Designing a minibinder against a CoiA-like protein

The target is a competence protein CoiA-like family protein from Halobacteria.

Target sequence: MFIAKRNDINHIYTGKEIQTLISQSHYPTLEYNFSCPICNREVEYNGLSTKYLLDFFVHKDGTPDCFAAESISGGHQIVAEITVKALHNRINELTGEPVEINVEKWIGTQPNFVIADVKITNPVQIAAEIYHKASKLALYRRLRRMFSNGYRTYLIFHTGGRHDVDRVEQYIQRIAPLKVGRFNPETLELTLGDLFTEEQVKLSRYNRELLPRYVR

Starting binder sequence: MKNYTFEELKELLQQDFEDLIDNGEATLEEFRELKRDLEEVFEKADDDDENFILFFVAIDALEEFLYKKERR

Here is the predicted structure of the unmutated complex.
Amino acid sequence: MFIAKRNDINHIYTGKEIQTLISQSHYPTLEYNFSCPICNREVEYNGLSTKYLLDFFVHKDGTPDCFAAESISGGHQIVAEITVKALHNRINELTGEPVEINVEKWIGTQPNFVIADVKITNPVQIAAEIYHKASKLALYRRLRRMFSNGYRTYLIFHTGGRHDVDRVEQYIQRIAPLKVGRFNPETLELTLGDLFTEEQVKLSRYNRELLPRYVR
Amino acid sequence: MKNYTFEELKELLQQDFEDLIDNGEATLEEFRELKRDLEEVFEKADDDDENFILFFVAIDALEEFLYKKERR
């Protein structure tokens, strides 16, 4: 896995951040305990070799049930891990509370359910959806289901696509109050919008008379 | 003119659908056809059309309504 939580300060680092801190003599990792921010089991830093690409941390005991127990095989997992880091650290800094994170877990019940890419249940309900090519209807239905189940939602774009992110954000806000994130796959940097305020979850309002007569 | 939230519109539409069934003015199959037709319009429509969003509300209302009727 690419990220781990340093237990004594409750802060998530990337393996690259730890590697940089070691090289600067600021931070000997051998003196600190790390855990998986998803399953909370112990992980070991394995990034002292220049051969490690993205798998800087390894679960000590192995866990087939953890999303991050397998080697990073694609861009979806790396974006999910970096999103977990960004949300955890920001929420923990603002609240001082432990952050409860899940990856690829159910939100809601049939028919209004969705499997969220990233889900936070405590201390606040936040969901993140990693954008991939899908039908417009499928994307909008997923986002509405997250919101209608009480989750404040981020939509994460890969900057490698040619998306008009500002236009997409403006358009989607007609369906639900959403924030966007921008992930750069070359730099592995994620930019998230500000966290939601209570005012930002107010719903758009629509005129019923614009509906087709048959459905009114 | 009164404006509604997304959820308020869904509830109003679902009540209208119930009334049409109860009055014998529509069938469940006619609602299934309507849902399919609206889904096609939604996928093909321009994303910046305000009426486009209202079609999505109707699609979501129909899906929930049909699910409830088929489980009874």
């Amino acid at each position: 896995m690419f990220i781990a939580k340093r237990n004594d300060i409750n802060h998530i680092y990337t393996g690259k951040e730890i590697q940089t801190l070691i090289s600067q003599s600021h931070y000997p990792t051998l003196e600190y305990n790390f855990s998986c921010p998803i399953c909370n089991r112990e992980v070991e830093y394995n990034g002292l070799s220049t051969k490690y690409l993205l798998d800087f941390f390894v679960h000590k005991d192995g866990t087939p049930d953890c999303f991050a127990a397998e080697s990073i095989s694609g861009g979806h997992q790396i974006v999910a891990e970096i999103t977990v880091k960004a949300l955890h650290n920001r929420i923990n800094e603002l609240t001082g509370e432990p952050v409860e994170i899940n990856v690829e877990k159910w939100i809601g019940t049939q028919p209004n359910f969705v499997i969220a890419d990233v889900k936070i249940t405590n201390p606040v309900q936040i969901a993140a959806e990693i954008y991939h090519k899908a039908s417009k209807l499928a994307l909008y239905r997923r986002l509405r289901r997250m919101f209608s189940n009480g989750y404040r939602t981020y939509l994460i774009f890969h900057t490698g696509g040619r998306h008009d992110v500002d236009r997409v954000e403006q358009y989607i806000q007609r369906i639900a109050p959403l924030k966007v994130g921008r992930f750069n796959p070359e730099t592995l940097e994620l930019t998230l919008g500000d966290l939601f305020t209570e005012e930002q979850v107010k719903l758009s309002r629509y005129n019923r008379e614009l509906l087709p007569r048959y459905v009114r | 003119m009164k404006n509604y939230t997304f959820e308020e519109l869904k509830e109003l539409l679902q009540q209208d659908f119930e009334d049409l069934i109860d009055n014998g003015e529509a069938t469940l199959e006619e609602f299934r056809e309507l849902k399919r037709d609206l889904e096609e319009v939604f996928e093909k429509a321009d994303d910046d059309d305000e009426n486009f969003i209202l079609f999505f509300v109707a699609i979501d209302a129909l899906e929930e309504f049909l699910y409830k009727k088929e489980r009874r």

Every structure and every effect on binding described here is a computed prediction, not a measurement.

Round 1 makes F42Q and F52L, and the variant scores far below the starting design. The binder's Phe42, in helix 2, lies against target Lys136, Leu137 and Tyr140, while Phe52, in helix 3, meets target Lys136, Tyr140 and Tyr171. Replacing both rings probably thins a shared hydrophobic patch, although we cannot yet apportion the blame. The variant cannot be placed reliably on the target, so its contacts are unknown.

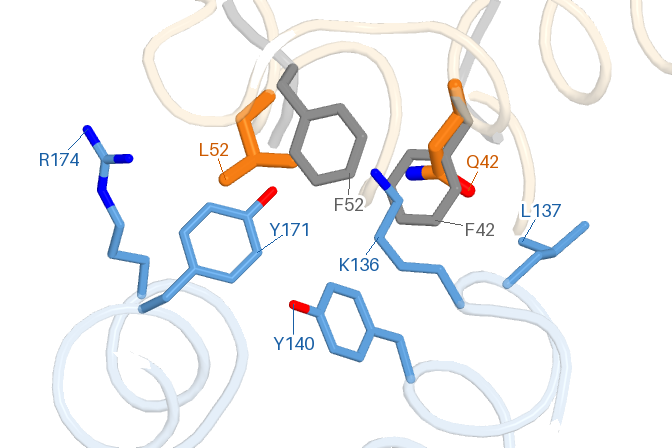
F42Q and F52L on the earlier pose near target Lys136, Leu137, Tyr140 and Tyr171, with old side chains gray, new ones orange and target residues blue. In every panel, a dashed line is a polar contact in that particular model; the description keeps to bonds found in a majority of the models.

Round 2 tries Y67Q, which also scores far below the start. Tyr67, in the binder's helix 3, rests on the target loop residues Gln110 and Pro111, and with glutamine the binding position becomes uncertain. Aromatic rings stack well against proline, and a flexible amide is likely a poor substitute.

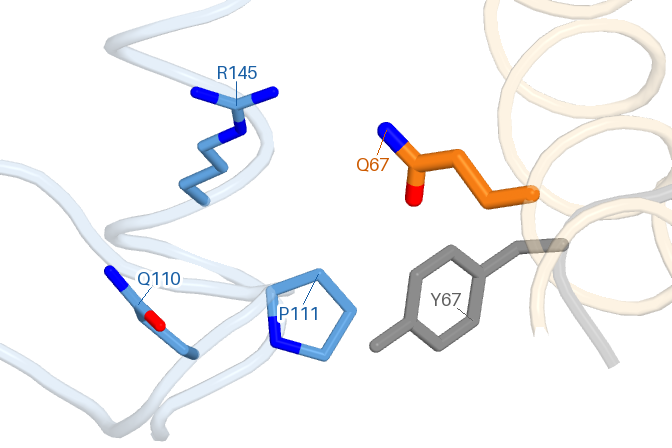
Y67Q beside target Gln110, Pro111 and Arg145.

With F17V, round 3 scores below the start. Phe17 in binder helix 1 touches target Val215. Valine is still hydrophobic but much shorter, so it may fail to reach the target or leave a gap within the binder. No dependable pose is available to settle this.

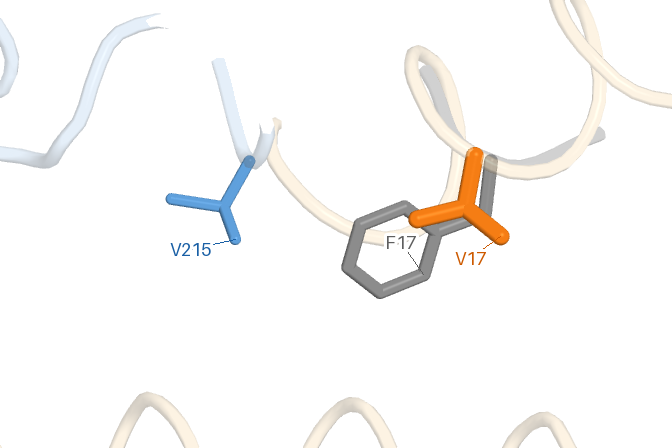
F17V on the earlier pose, next to target Val215.

Round 4 introduces K2L and scores far below the start. Lys2, in the binder's opening loop, only grazes target Tyr206, Asn207 and Arg208. So faint a contact does not explain why the variant loses its well-defined placement.

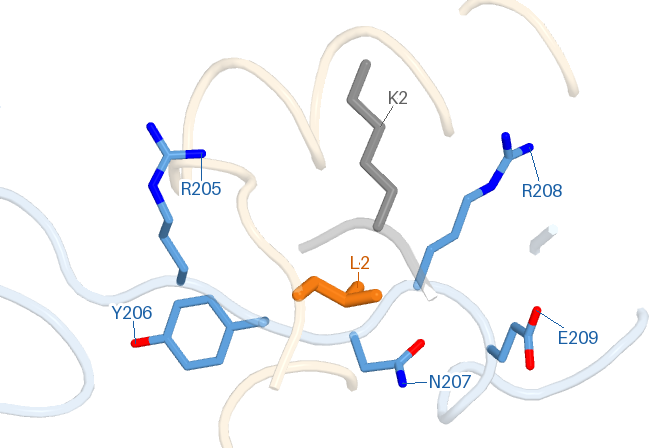
K2L on the earlier pose, alongside target residues Arg205 to Glu209.

Round 5 combines L9D with E43F, and the pair scores far below the start, leaving the pose unresolved. Leu9 in binder helix 1 lies against target Tyr206 and Arg208. Glu43 in helix 2 hydrogen bonds to target Ser135 and to the backbone of Lys136 and Leu137. Aspartate puts a charge into a nonpolar contact, and a phenyl ring cannot make those hydrogen bonds, so either could be responsible.

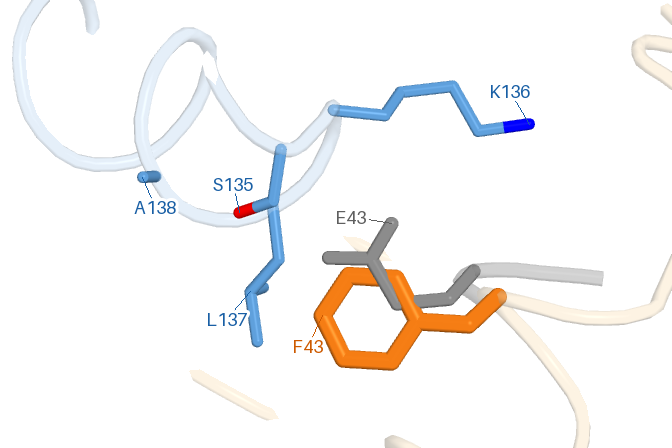
E43F on the earlier pose, facing target Ser135, Lys136, Leu137 and Ala138.

A26Y, I59H and E63L together put round 6 far below the start. The binder's loop residue Ala26 has no lasting contact with the target. In helix 3, Ile59 touches target Leu137, and Glu63 forms salt bridges with target Arg141 and Arg145. Histidine is a more polar partner for Leu137, and leucine cannot pair with arginine's charge. Both are plausible costs, but the complex is too uncertain to show them.

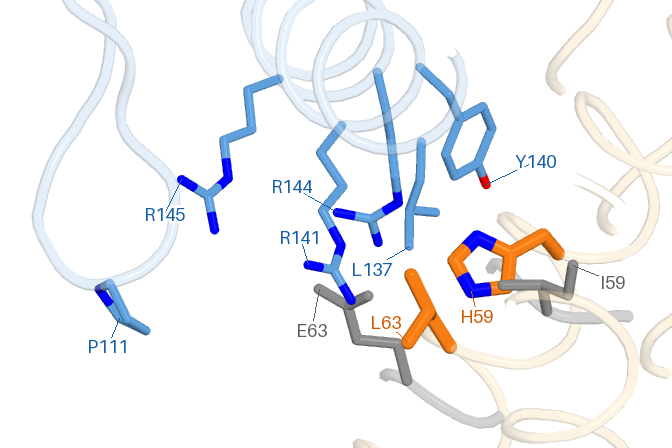
I59H and E63L near target Leu137, Arg141 and Arg145.

Round 7 brings D16S, F17Y and E63Y, and scores below the start. The binder gives up the carboxylate of Asp16, which pairs with target Arg208, and that of Glu63, which pairs with target Arg141 and Arg145. It also adds a hydroxyl to the ring beside target Val215. Lost charge pairing is a reasonable suspect, though no mutation is isolated and no reliable pose emerges.

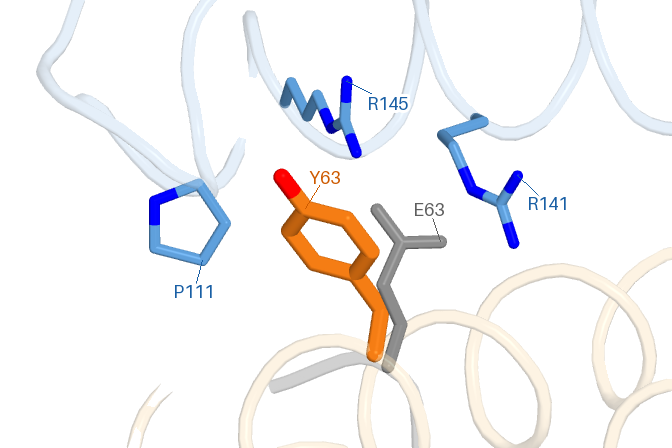
E63Y on the earlier pose, near target Pro111, Arg141 and Arg145.

Round 8 tests I53V, which scores above the start. In binder helix 3, Ile53 contacts target Arg174, Ile175 and Tyr206. Valine, one carbon smaller, keeps Arg174 and Tyr206. Nearby, binder Asp47 gains a hydrogen bond to target Tyr140 and Asp48 meets target Tyr171, while binder Phe52 leaves Lys136 and Tyr67 leaves Gln110. The smaller side chain may let the helix settle more comfortably. This variant becomes the working design.

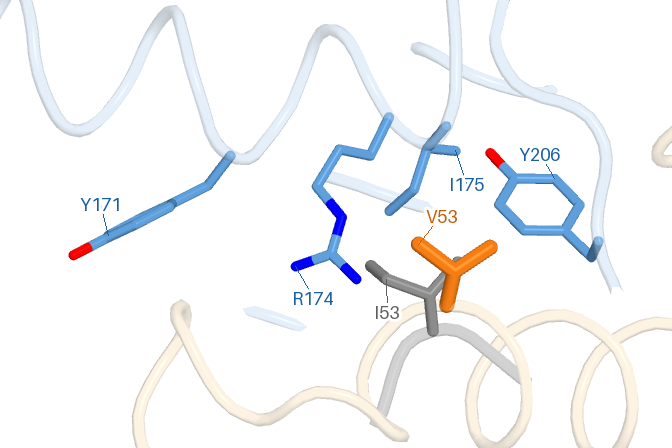
I53V among target Tyr171, Arg174, Ile175 and Tyr206.

Round 9 adds E7D, F52L and D60M, and the result scores above the working design. In binder helix 1, Asp7 keeps the salt bridge that glutamate made to target Arg144. Leu52 stays on target Tyr140 but drops the ring's contact with Ile175. Asp60 in helix 3 had no regular partner, whereas Met60 lies against target Arg141, whose long side chain offers some nonpolar surface. Binder Asp47 also exchanges its hydrogen bond to Tyr140 for a salt bridge to target Arg167.

The credit cannot be divided, and all three mutations are carried forward. Since leucine is acceptable at 52 here, suspicion for round 1 shifts toward F42Q.

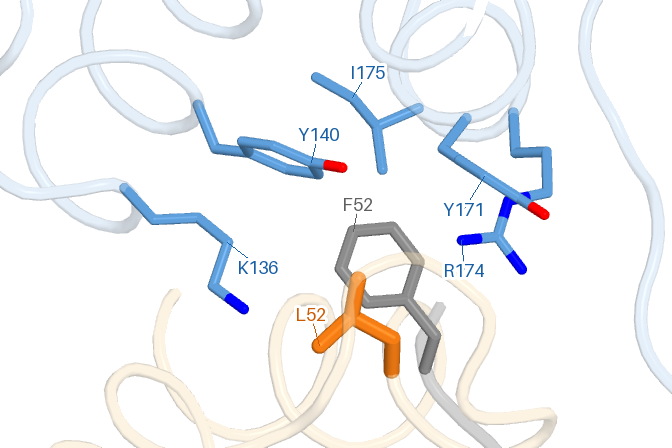
F52L near target Lys136, Tyr140, Tyr171 and Ile175.

In round 10, R36K scores level with the working design. Neither arginine nor lysine at this position in binder helix 2 engages the target steadily, and the charge is conserved. The pose shifts, and binder Tyr4 loses its backbone hydrogen bond with target Tyr206, apparently at little net cost. Arg36 stays.

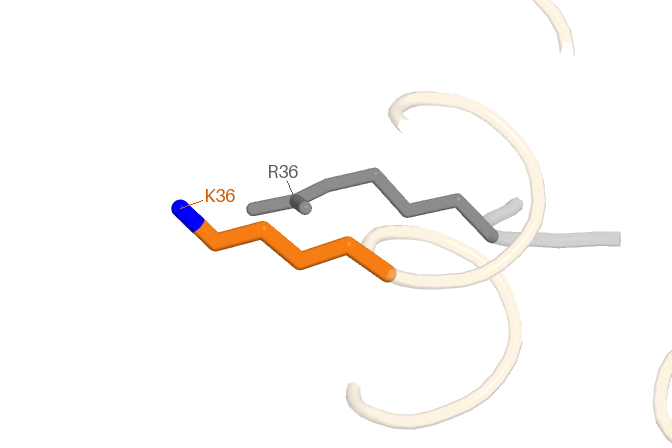
R36K, with no target residue close enough to be drawn.

F42S, the mutation of round 11, scores far below the working design. Serine removes the binder ring that covers target Lys136, Leu137 and Tyr140, and the complex loses its defined arrangement. Serine could still make the backbone hydrogen bond from this position to Lys136, so the missing hydrophobic bulk is the likelier cause. That reading also fits glutamine in round 1.

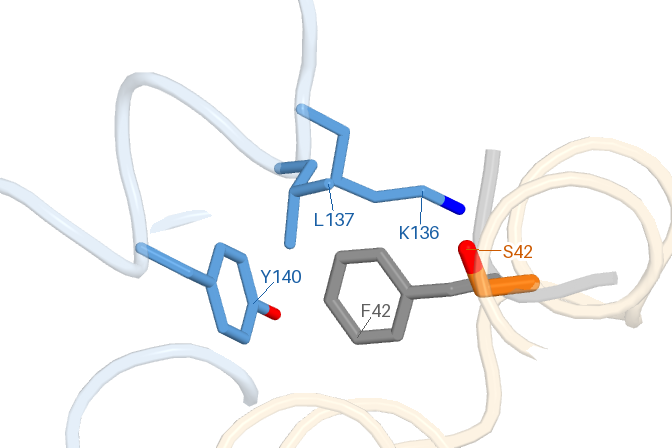
F42S on the earlier pose, opposite target Lys136, Leu137 and Tyr140.

Round 12 makes N3S and scores about even with the working design. Asn3 in the binder's opening loop touches target Arg205. In a shifted pose, Ser3 merely brushes target Arg213, Tyr214 and Val215. Binder Tyr4 again parts from target Tyr206, while Val53 picks up target Tyr214. The binder's opening loop seems to have more than one comparable arrangement, and the mutation is not kept.

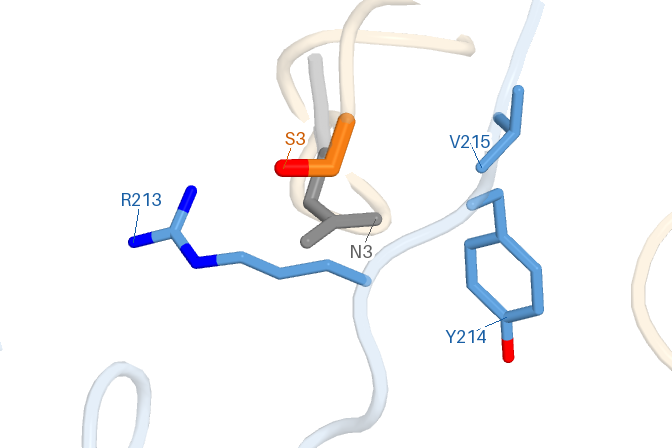
N3S with the old binder laid onto the new pose, near target Arg213, Tyr214 and Val215.

Round 13 joins F6M, L34K and F42S, and scores far below the working design, with no trustworthy placement. Binder Phe6 in helix 1 lies on target Arg144 and Ile175, and Leu34 in helix 2 touches target Val215. Methionine removes a ring and lysine adds a charge, but F42S already causes a large drop alone, so we learn little about either.

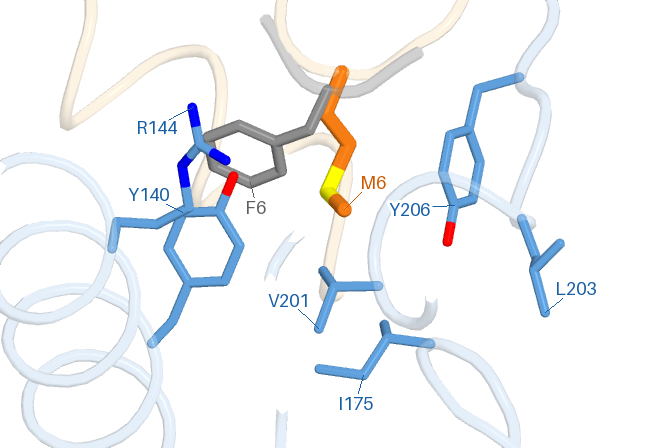
F6M near target Tyr140, Arg144, Ile175 and Tyr206.

With F56E, round 14 falls far below the working design. Phe56 in binder helix 3 sits among target Leu137, Tyr140, Arg141, Arg144 and Ile175. The arginines might seem to invite a glutamate, yet the variant finds no convincing pose. The likely lesson is that this site needs a broad nonpolar surface, and that burying a charge costs more than nearby arginines repay.

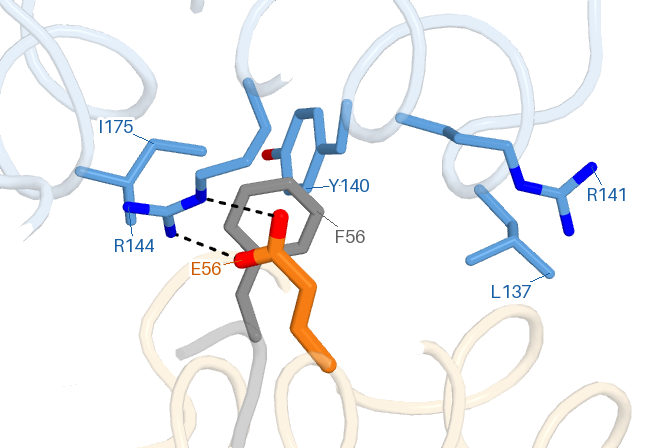
F56E surrounded by target Leu137, Tyr140, Arg141, Arg144 and Ile175.

Round 15 reverses a charge with E43R and scores far below the working design. The binder's Glu43 hydrogen bonds to target Ser135 and the backbone of Lys136 and Leu137, where a target helix begins. Exposed backbone NH groups at the start of a helix suit an acceptor such as a carboxylate. Neither arginine nor the phenylalanine of round 5 can play that part, which may be why neither variant docks reliably.

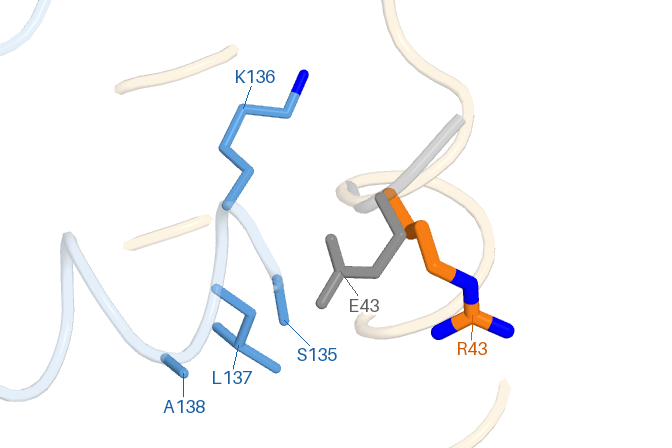
E43R on the earlier pose, facing target Ser135, Lys136, Leu137 and Ala138.

Round 16 changes L13K, L34H and E39M, and the variant scores far below the working design. Binder Leu13 in helix 1 touches target Leu211, Leu34 touches target Val215, and Glu39 in helix 2 lies on target Leu137 while pairing with Arg141. Nonpolar contacts turn polar and a salt bridge becomes impossible. Any of these could account for the poorly defined complex.

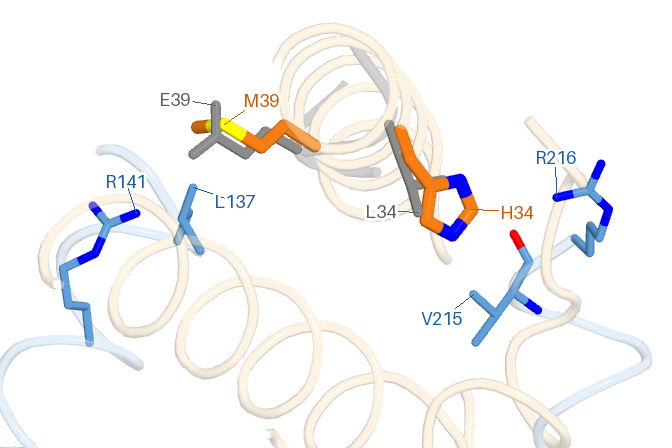
E39M and L34H on the earlier pose, near target Leu137, Arg141, Val215 and Arg216.

Round 17 pairs N3Q with Y67W and scores above the working design. Binder Trp67 gives up tyrosine's hydrogen bond to target Gln110 but still lies against Gln110 and Pro111. Gln3 only skims target Leu210 and Leu211, as the pose shifts and binder Tyr4 leaves target Tyr206. A broader ring on the proline is an appealing explanation, consistent with the drop for glutamine in round 2, but Y67W is not tested alone. Both mutations enter the working design.

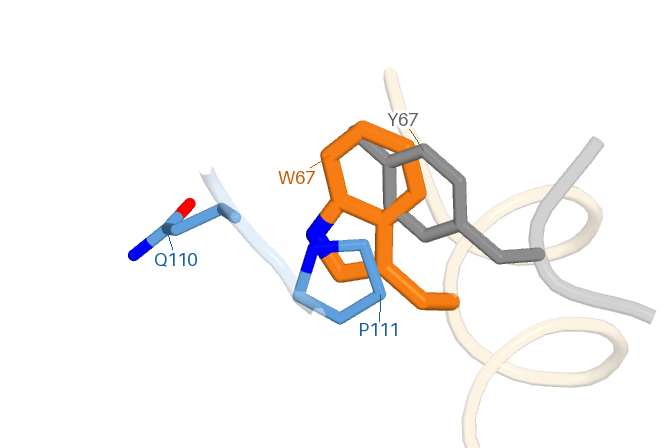
Y67W against target Gln110 and Pro111.

Round 18 makes F6Y, D7E and W67Y, and scores far below the working design. Binder Tyr6 retains the contacts with target Arg144 and Ile175, and Glu7 still pairs with Arg144. In the shifted pose, however, Tyr67 no longer holds on to target Gln110 and Pro111. Binder Asp47 loses its salt bridge to target Arg167, and Lys35 comes close to the like charge of target Arg141. Two mutations restore residues that served earlier, so the new hydroxyl at position 6 may matter too, but the effects cannot be separated.

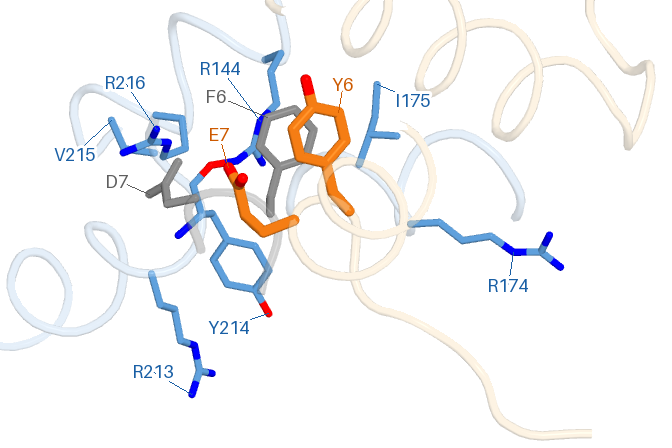
F6Y and D7E near target Arg144, Arg174, Ile175 and residues Arg213 to Arg216.

The best design overall is that of round 17, which carries N3Q, E7D, F52L, I53V, D60M and Y67W. It scores far above the start, and its interface is predicted with confidence.

Final binder sequence: MKQYTFDELKELLQQDFEDLIDNGEATLEEFRELKRDLEEVFEKADDDDENLVLFFVAIMALEEFLWKKERR

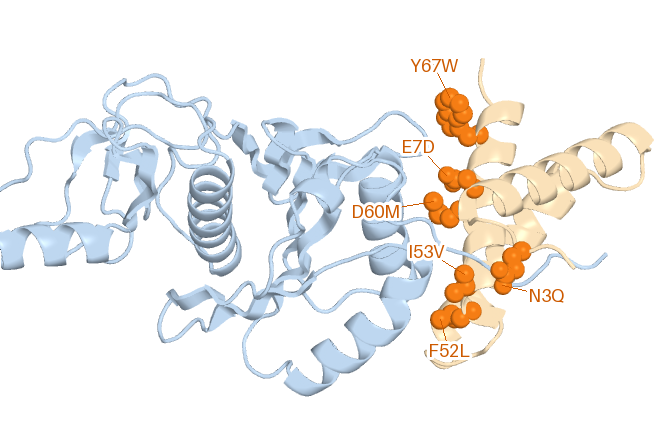
The final complex, with the target pale blue, the binder pale orange and the side chains that differ from the start as orange spheres.

For this target, the predictions favor a hydrophobic center with acidic residues around it. Binder Phe42 and Phe56 cover the target helix bearing Leu137 and Tyr140, and Glu43 accepts hydrogen bonds where that helix begins. Single mutations support all three. Around them, the modelled interface suits valine at 53, leucine at 52, methionine at 60 and a large aromatic ring at 67 against target Pro111, with tryptophan in the best design.

With less direct evidence, the predictions also favor nonpolar binder residues at 6, 9, 13 and 59, and carboxylates facing the target's basic residues: Asp7 to Arg144, Asp16 to Arg216, Glu39 to Arg141, Glu63 to Arg141 and Arg145, and Asp47 to Lys136 and Arg167. They argue against small or polar residues at 42, a buried charge at 56, a positive charge at 43 and glutamine at 67. Binder positions 3 and 36 tolerate conservative changes, but the drops at Lys2 and Phe17 warn that a residue with little target contact is not necessarily free to change.